# Tuning an antibody against the small subunit of exodeoxyribonuclease 7

The target, exodeoxyribonuclease 7 small subunit from Porphyromonas: MATKNKTDNISKLSYDEALQEAEDILRRLENEKLPIDQVIAQSRRVASLIKHCKVKITEVSKEVDDILDDLQDDEDIRP

The starting antibody Fv: VH: EVQLVESGGGLVQPGGSLRLSCAASGFTSNYQGMHWVRQAPGKGLEWVAGIILSSGSTYYADSVKGRFTISADTSKNTAYLQMNSLRAEDTAVYYCAREGPGEIYSFAYWGQGTLVTVSS VL: DIQMTQSPSSLSASVGDRVTITCRASQFDETALTAWYQQKPGKAPKLLIYGASNLQSGVPSRFSGSGSGTDFTLTISSLQPEDFATYYCQQSDFSSSTFGQGTKVEIK

Folding the sequences together gives this model.
Amino acid sequence: MATKNKTDNISKLSYDEALQEAEDILRRLENEKLPIDQVIAQSRRVASLIKHCKVKITEVSKEVDDILDDLQDDEDIRP
Amino acid sequence: EVQLVESGGGLVQPGGSLRLSCAASGFTSNYQGMHWVRQAPGKGLEWVAGIILSSGSTYYADSVKGRFTISADTSKNTAYLQMNSLRAEDTAVYYCAREGPGEIYSFAYWGQGTLVTVSS
Amino acid sequence: DIQMTQSPSSLSASVGDRVTITCRASQFDETALTAWYQQKPGKAPKLLIYGASNLQSGVPSRFSGSGSGTDFTLTISSLQPEDFATYYCQQSDFSSSTFGQGTKVEIK
């Protein structure tokens, strides 16, 4: 019997979607009792969502750096 | 006591719209999901949509994406399902369901259902 | 999309029989949990088993669930008259839920 893993749709999530899901999972881990195997599995998913958020932050940081480079062209006027 | 009560079902023509409501009472936290599950006459159960009450995060079955919108007003303890561009295959009893604490992803509480009929 | 296939689609049994219903997920999802529901005509479903094997409060101990990965089983150890109903498995993760097509248990 062939089985397939359902693990790889995180790449389609935006930063906000991934962060919100991670926060929702964490709140449930804090406030509810789950079986230990589910605590592990849910924690692993949170780690993957946070890793995805770091990728998105890197993209935003590049955009911010480009903006700051444009502002550095104007910084000749500072006292 | 815990209760879920659906309303808003009725007869509507294809292409029409309806808004379902699910009034909830007796719940002590809002970290659990609320869901809509439908059952066409003589058929099995089909999950339609879910919402996490505390954050407003929403999720949809592929069969309804783009046509249905789930929402909630936590101040009224009410979830809604806005159904647009209705089709004959949307004809079903629509149940409101809610996860319980510790029964994650399992629907511990169910309403009585409200019938939606989509017919010319 | 995860698909859940129940077996059998229907069965006939007598009071006192041991009944086994199986459910297979088309994909493994480590974050998903399996539940079992009972539904009688004209009524909303009732949760029996959550997390594959945990008995919901108020459900008789003759009901049990087992399984992991993609293969799950609901067992009724000694069928009672009130157990004639349709049974559904469900697998859910954080973003989606899928029900099996149902198994109707009828009196022989």

The site is mostly helical and rich in charge. One stretch presents Q20, E21, D24, R27 and R28, a loop carries E32 and L34, and a second helical stretch presents Q38, Q42, R44 and R45. At the start, the heavy chain lies mainly over the first stretch and the loop, while the light chain covers much of the second and reaches the target's N-terminal region.

Antibody residues are labelled heavy or light and numbered sequentially along each chain; unlabelled residues are the target's. Every structure and binding outcome here comes from computation, not experiment. Each variant is compared with the working design, the best one so far.

## 1. Heavy I104V

Heavy I104V, in CDR-H3, leaves predicted affinity about the same. Valine is a carbon shorter than isoleucine but still rests against L34, so either seems adequate for this hydrophobic contact. The isoleucine stays.

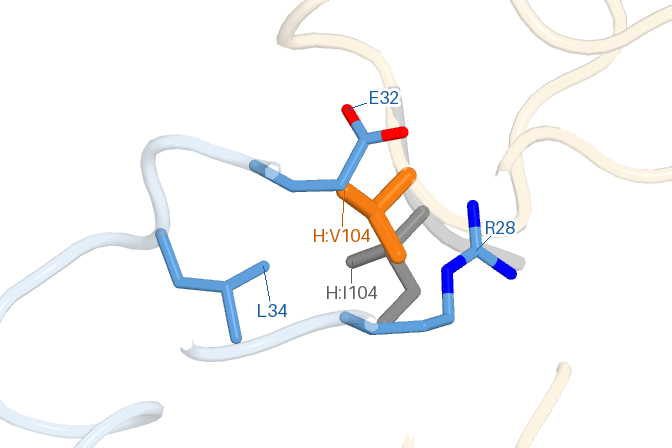
Heavy I104V near R28, E32 and L34, with the old side chain gray, the new one orange and target residues blue. Throughout, dashed lines are the polar contacts of just the one model drawn; the text follows the consensus of the predictions, so the two can differ.

## 2. Light E30W

Light E30W, in CDR-L1, is expected to reduce affinity. The glutamate forms a salt bridge with R44, touches A41 and makes a backbone hydrogen bond with Q38. With tryptophan, the complex cannot be modelled reliably. Its bulk may be the problem, and the change is dropped.

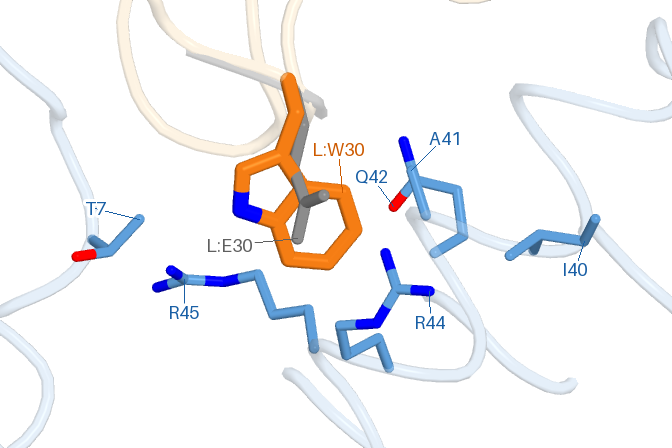
Light E30W, laid onto the working design's pose, near A41, Q42, R44 and R45.

## 3. Heavy Y31V, heavy Y105I and light F94H

Together, heavy Y31V, heavy Y105I and light F94H make a far poorer predicted binder. In the working design, heavy Y31 (CDR-H1) leans on R27 and N31, heavy Y105 (CDR-H3) hydrogen-bonds to Q42, and light F94 (CDR-L3) covers E21, D24 and I25. The variant has no dependable pose and is discarded, with no way to single out one change.

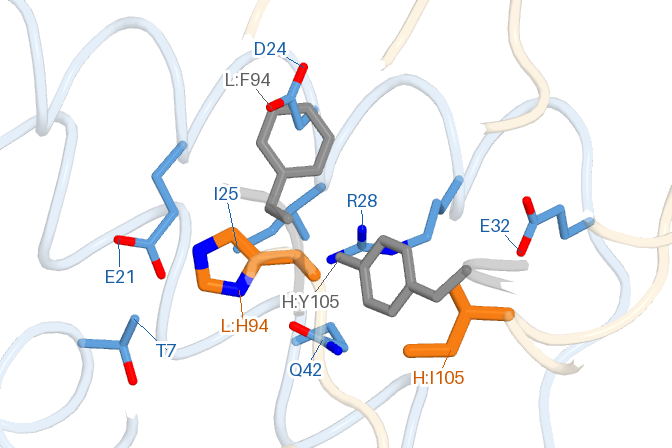
Light F94H and heavy Y105I, with E21, D24, I25, R28 and Q42.

## 4. Light S92G

With light S92G, predicted binding hardly moves. Neither residue at this CDR-L3 position keeps a consistent contact with the target, so the serine has little to lose. It is retained.

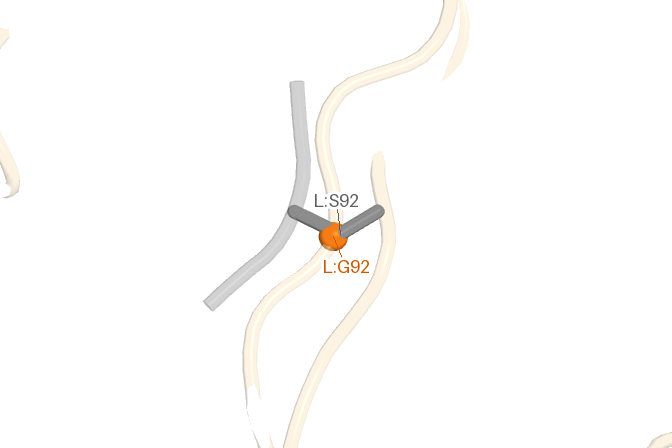
Light S92G, with no target residue close enough to draw.

## 5. Light E30Y

Light E30Y ranks about level with the working design. Tyrosine gives up the salt bridge and the contacts with Q38 and A41, and lies against T7 and R44 instead. The negative charge therefore looks dispensable, and its loss alone cannot explain the tryptophan result. The glutamate stays.

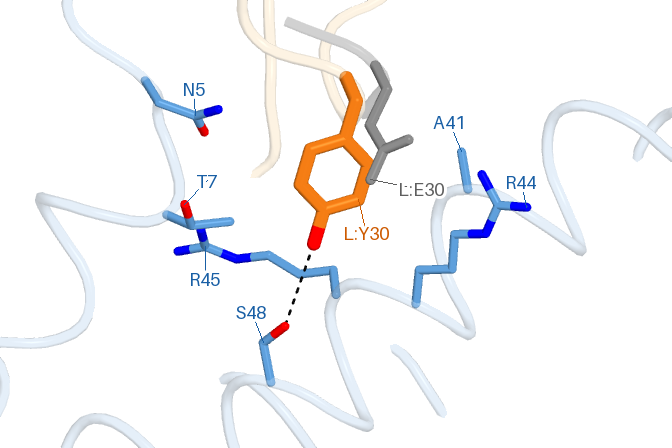
Light E30Y among T7, A41, R44 and R45.

## 6. Light S96G

Predicted affinity is essentially unchanged by light S96G in CDR-L3. The serine's hydrogen bond to K6 disappears, as do the K6 contacts of light I2 and F28. Light S95 picks up a hydrogen bond to that lysine, which may compensate. The change is not kept.

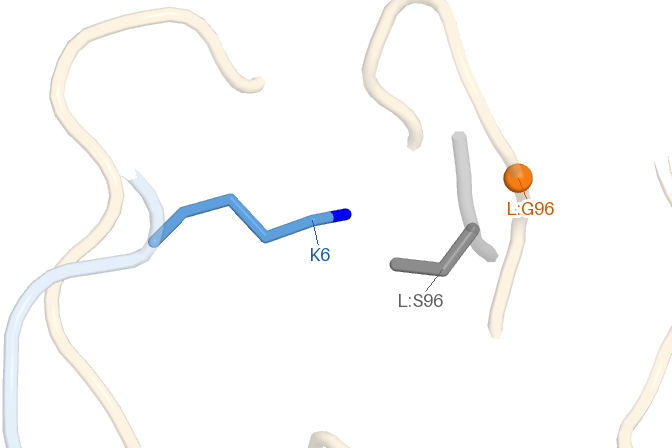
Light S96G beside K6.

## 7. Light T31G

Light T31G, in CDR-L1, is expected to enhance affinity. Threonine presses against A41, Q42 and R45, whereas glycine keeps only the backbone hydrogen bond to Q42.

The pose also shifts. Light D29 gains a salt bridge with R45 and heavy Y105 settles against Q42, while contacts from light I2, Q27 and F28 to K4 or K6 fall away. Removing the side chain may let the loop sit more comfortably on the helix. This becomes the working design.

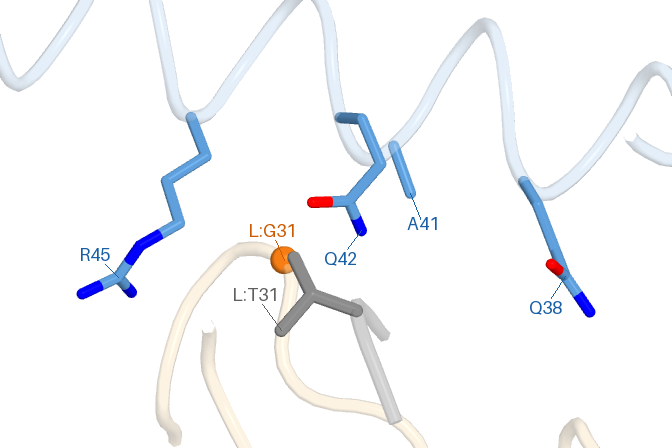
Light T31G facing Q38, A41, Q42 and R45.

## 8. Heavy I52F, S54L and S57N

Predicted binding is much stronger with heavy I52F, S54L and S57N, all in CDR-H2. Where isoleucine only grazes D24, phenylalanine spreads across D24, R27 and R28. Leucine reaches N31 from a position that had no lasting contact. Asparagine preserves the serine's Q20 contact and D24 hydrogen bond, and fits more snugly against D24.

Heavy Q32 loses its hold on E32, but fuller coverage of the helix plausibly outweighs that. The credit belongs to the group, and all three changes carry forward.

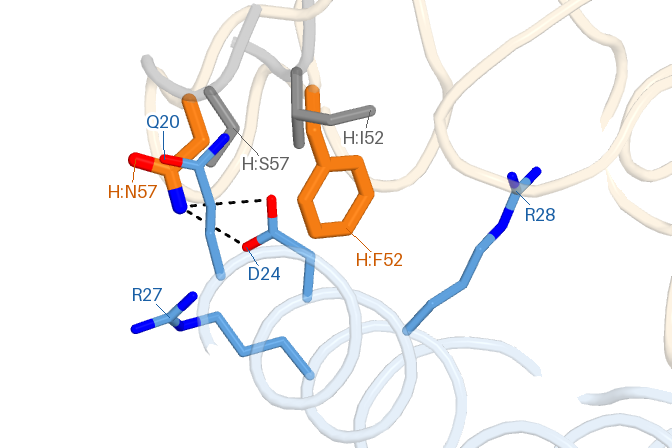
Heavy I52F and S57N against Q20, D24, R27 and R28.

## 9. Heavy F52W

Heavy F52W ranks far worse. Despite its size, tryptophan only brushes D24 and R28 and no longer reaches R27. Neighbours suffer too: heavy S55 leaves R27, and heavy T58 loses its backbone hydrogen bond to Q20. The larger ring probably disturbs how the loop sits, so phenylalanine stays.

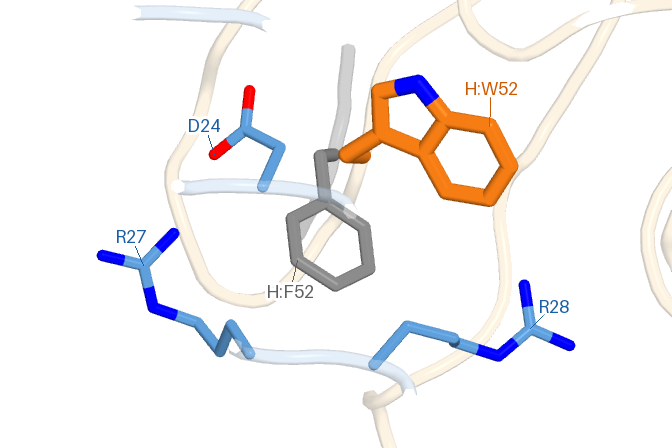
Heavy F52W alongside D24, R27 and R28.

## 10. Heavy E99F

Predicted affinity is far lower with heavy E99F. This CDR-H3 glutamate forms a salt bridge with R28, and with phenylalanine no convincing complex emerges. The arginine likely needs its charged partner, though added bulk could also contribute. The glutamate is retained.

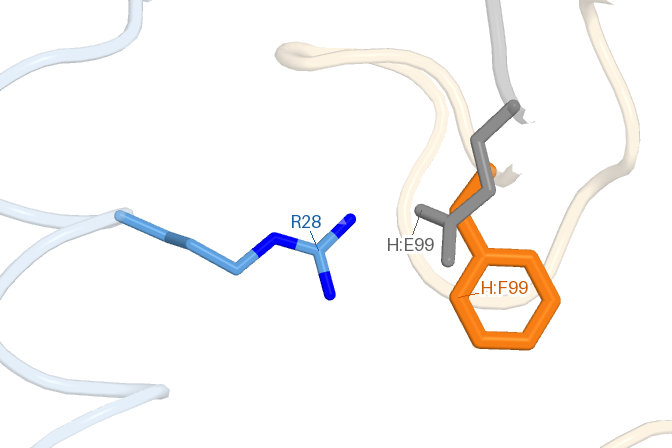
Heavy E99F next to R28.

## 11. Heavy Y31D

Heavy Y31D makes no clear difference to predicted binding. The tyrosine's N31 contact and backbone hydrogen bond to R28 go, and aspartate puts a negative charge near E32. Tolerating all this suggests the position now contributes little. The working design is unchanged.

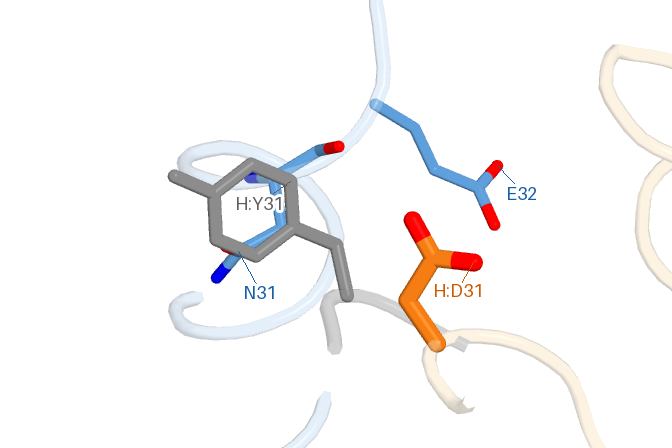
Heavy Y31D near N31 and E32.

## 12. Light F94Q

Light F94Q gives a better predicted binder. Glutamine keeps the ring's contacts with E21, D24, I25 and R28 and adds a hydrogen bond to R28. Heavy Y105 also comes to rest on that arginine, although backbone bonds from heavy Y31 to R28 and heavy G102 to E32 are lost. An amide seems well suited to this largely charged patch, and the change joins the working design.

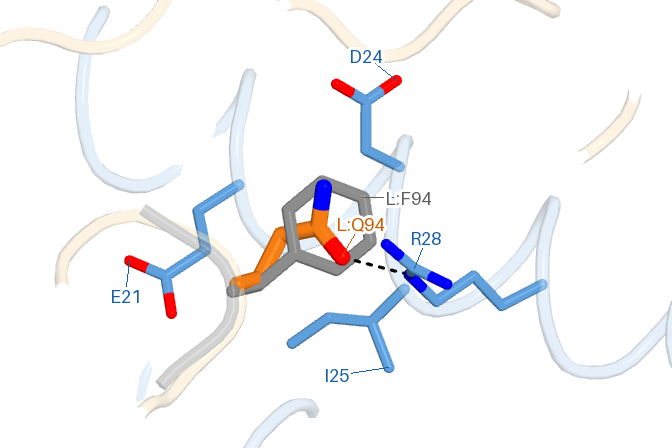
Light F94Q among E21, D24, I25 and R28.

## 13. Heavy L54R, heavy I104H and light L33N

Combining heavy L54R, heavy I104H and light L33N makes predicted binding much weaker. Each replaces a hydrophobic side chain with a polar one. Heavy L54 touches R27 and N31, heavy I104 touches R28, L34 and Q42, and light L33 (CDR-L1) meets Q38. The variant's placement is too uncertain to show which loss matters, and none of the changes is kept.

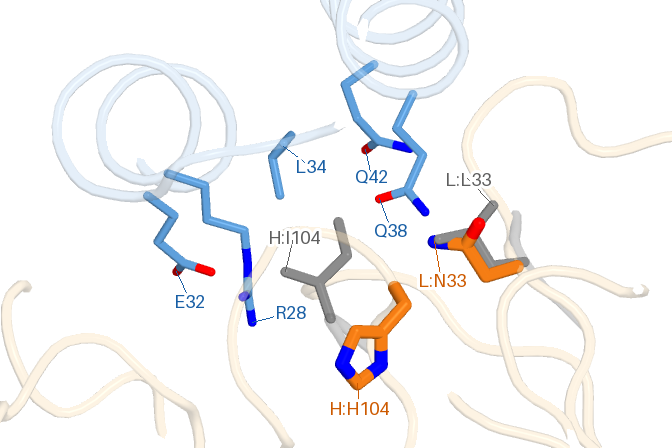
Heavy I104H and light L33N, laid onto the working design's pose, with R28, L34, Q38 and Q42.

## 14. Heavy N57H

Heavy N57H ranks about the same. Histidine reproduces the asparagine's contacts with Q20 and D24, including the hydrogen bond to D24. Either hydrogen-bond donor appears to serve, and asparagine remains.

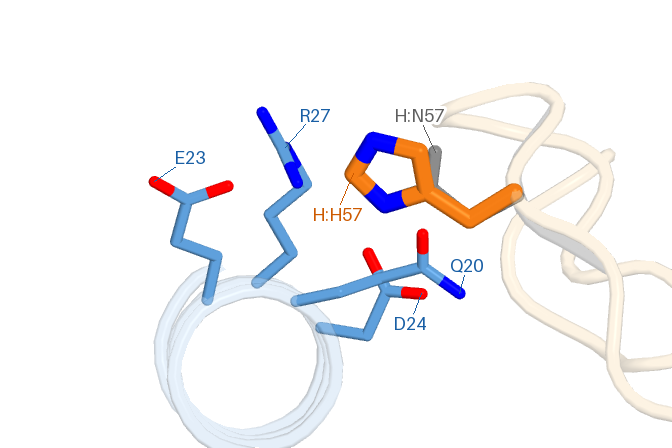
Heavy N57H beside Q20, E23, D24 and R27.

## 15. Heavy Y59H

Heavy Y59H, in CDR-H2, is expected to reduce affinity sharply. Tyrosine lies against Q20 and hydrogen-bonds to D24, while the shorter histidine holds neither. Heavy L54, S55 and T58 lose contacts as well, suggesting that the tyrosine's reach helps anchor the whole loop. It stays.

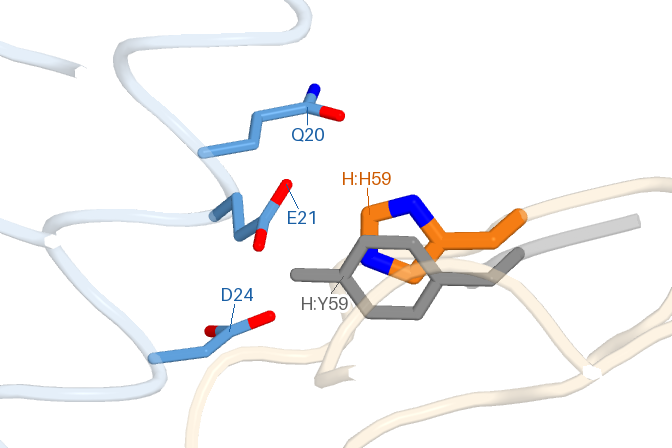
Heavy Y59H near Q20, E21 and D24.

## 16. Heavy F52L, heavy L54K and light L33V

Predicted affinity holds roughly steady with heavy F52L, heavy L54K and light L33V. Heavy L52 retains only D24, heavy K54 only R27, and light V33 scarcely reaches Q38. The thinner contacts do not explain the level outcome, but it suggests that none of the replaced side chains is indispensable. The working design stands.

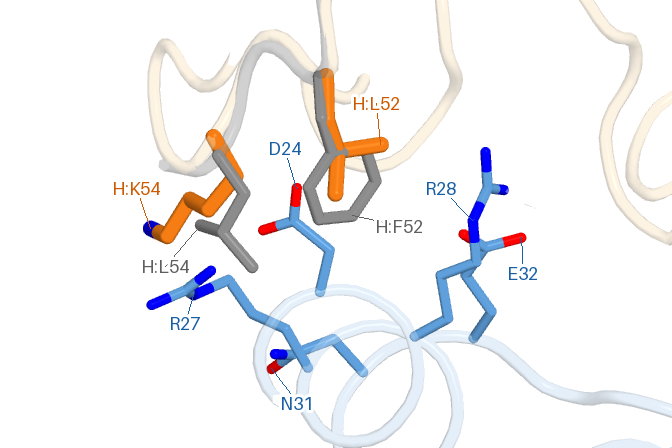
Heavy F52L and L54K, with D24, R27, R28 and N31.

## 17. Heavy N57R

Predicted binding is weaker with heavy N57R. Arginine forms salt bridges with E23 and D24 and a hydrogen bond to Q20, but brings its positive charge close to R27. Heavy T58 and Y59 also lose their Q20 contacts. Repulsion and crowding may outweigh the new bonds, so the change is dropped.

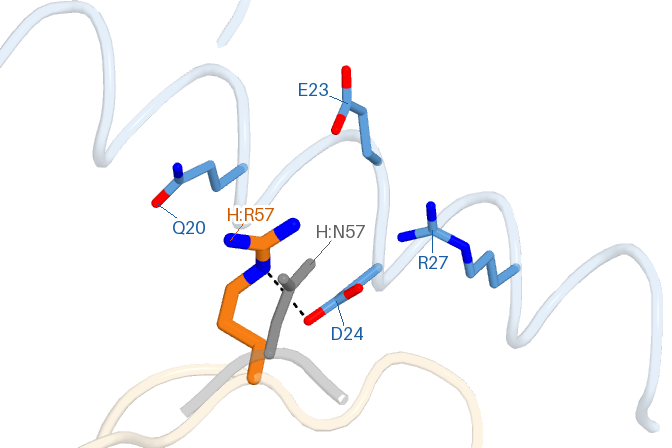
Heavy N57R among Q20, E23, D24 and R27.

## 18. Heavy Y31Q, light Q27R and light G31L

The variant with heavy Y31Q, light Q27R and light G31L ranks worse. Heavy Q31 meets N31 and light R27 (CDR-L1) meets N5, from positions that were only marginally engaged. Light L31 restores the contacts threonine once made with A41, Q42 and R45, while heavy L54, S55 and I104 each lose ground. That fits a preference for glycine at light 31, though the change is not isolated here. None is adopted.

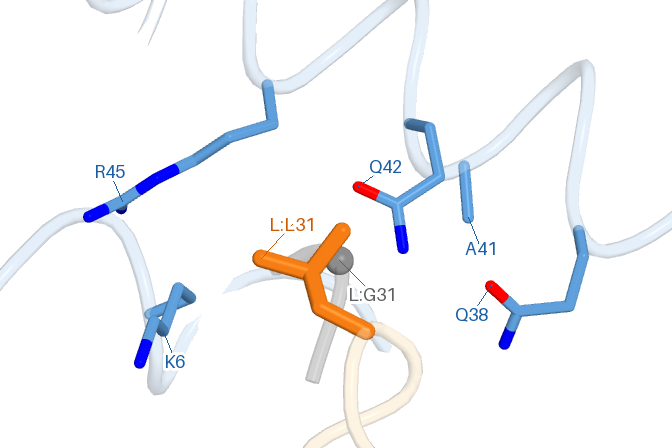
Light G31L facing Q38, A41, Q42 and R45.

## The final design

The best design is variant 12, carrying heavy I52F, S54L and S57N with light T31G and F94Q. Its predicted binding is far stronger than the starting design's, and its modelled interface is moderately confident.

Its sequence: VH: EVQLVESGGGLVQPGGSLRLSCAASGFTSNYQGMHWVRQAPGKGLEWVAGIFLLSGNTYYADSVKGRFTISADTSKNTAYLQMNSLRAEDTAVYYCAREGPGEIYSFAYWGQGTLVTVSS VL: DIQMTQSPSSLSASVGDRVTITCRASQFDEGALTAWYQQKPGKAPKLLIYGASNLQSGVPSRFSGSGSGTDFTLTISSLQPEDFATYYCQQSDQSSSTFGQGTKVEIK

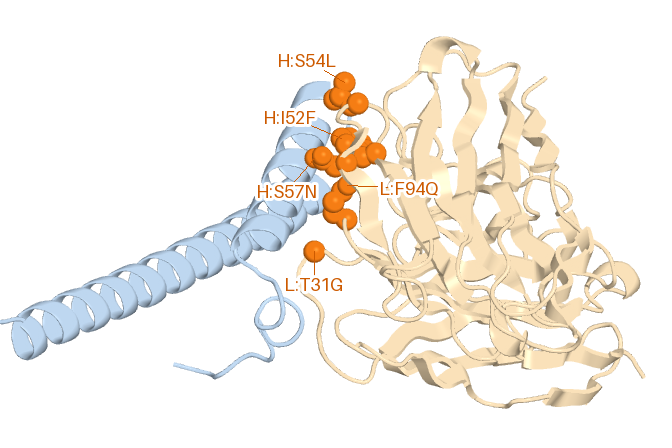
The final complex, with the target pale blue, the antibody pale orange and side chains that differ from the start as orange spheres.

## What this target wants

The predictions favor close coverage of the helix from Q20 to R28. Around Q20 and D24, they call for tyrosine at heavy 59 and a compact hydrogen-bond donor, such as asparagine or histidine, at heavy 57. Phenylalanine at heavy 52 and leucine at heavy 54 suit the surface around R27, though a variant with leucine and lysine there does about as well. R28 is best served by glutamate at heavy 99 and glutamine at light 94.

Toward the second helix, the models favor glycine at light 31, with its backbone bonded to Q42 and light D29 paired with R45. Isoleucine or valine at heavy 104 covers L34.

The changes to avoid are tryptophan at heavy 52 or light 30, arginine at heavy 57, histidine at heavy 59 and phenylalanine at heavy 99. Extra contacts at one position are no guarantee of higher predicted affinity, especially when neighbouring residues lose theirs.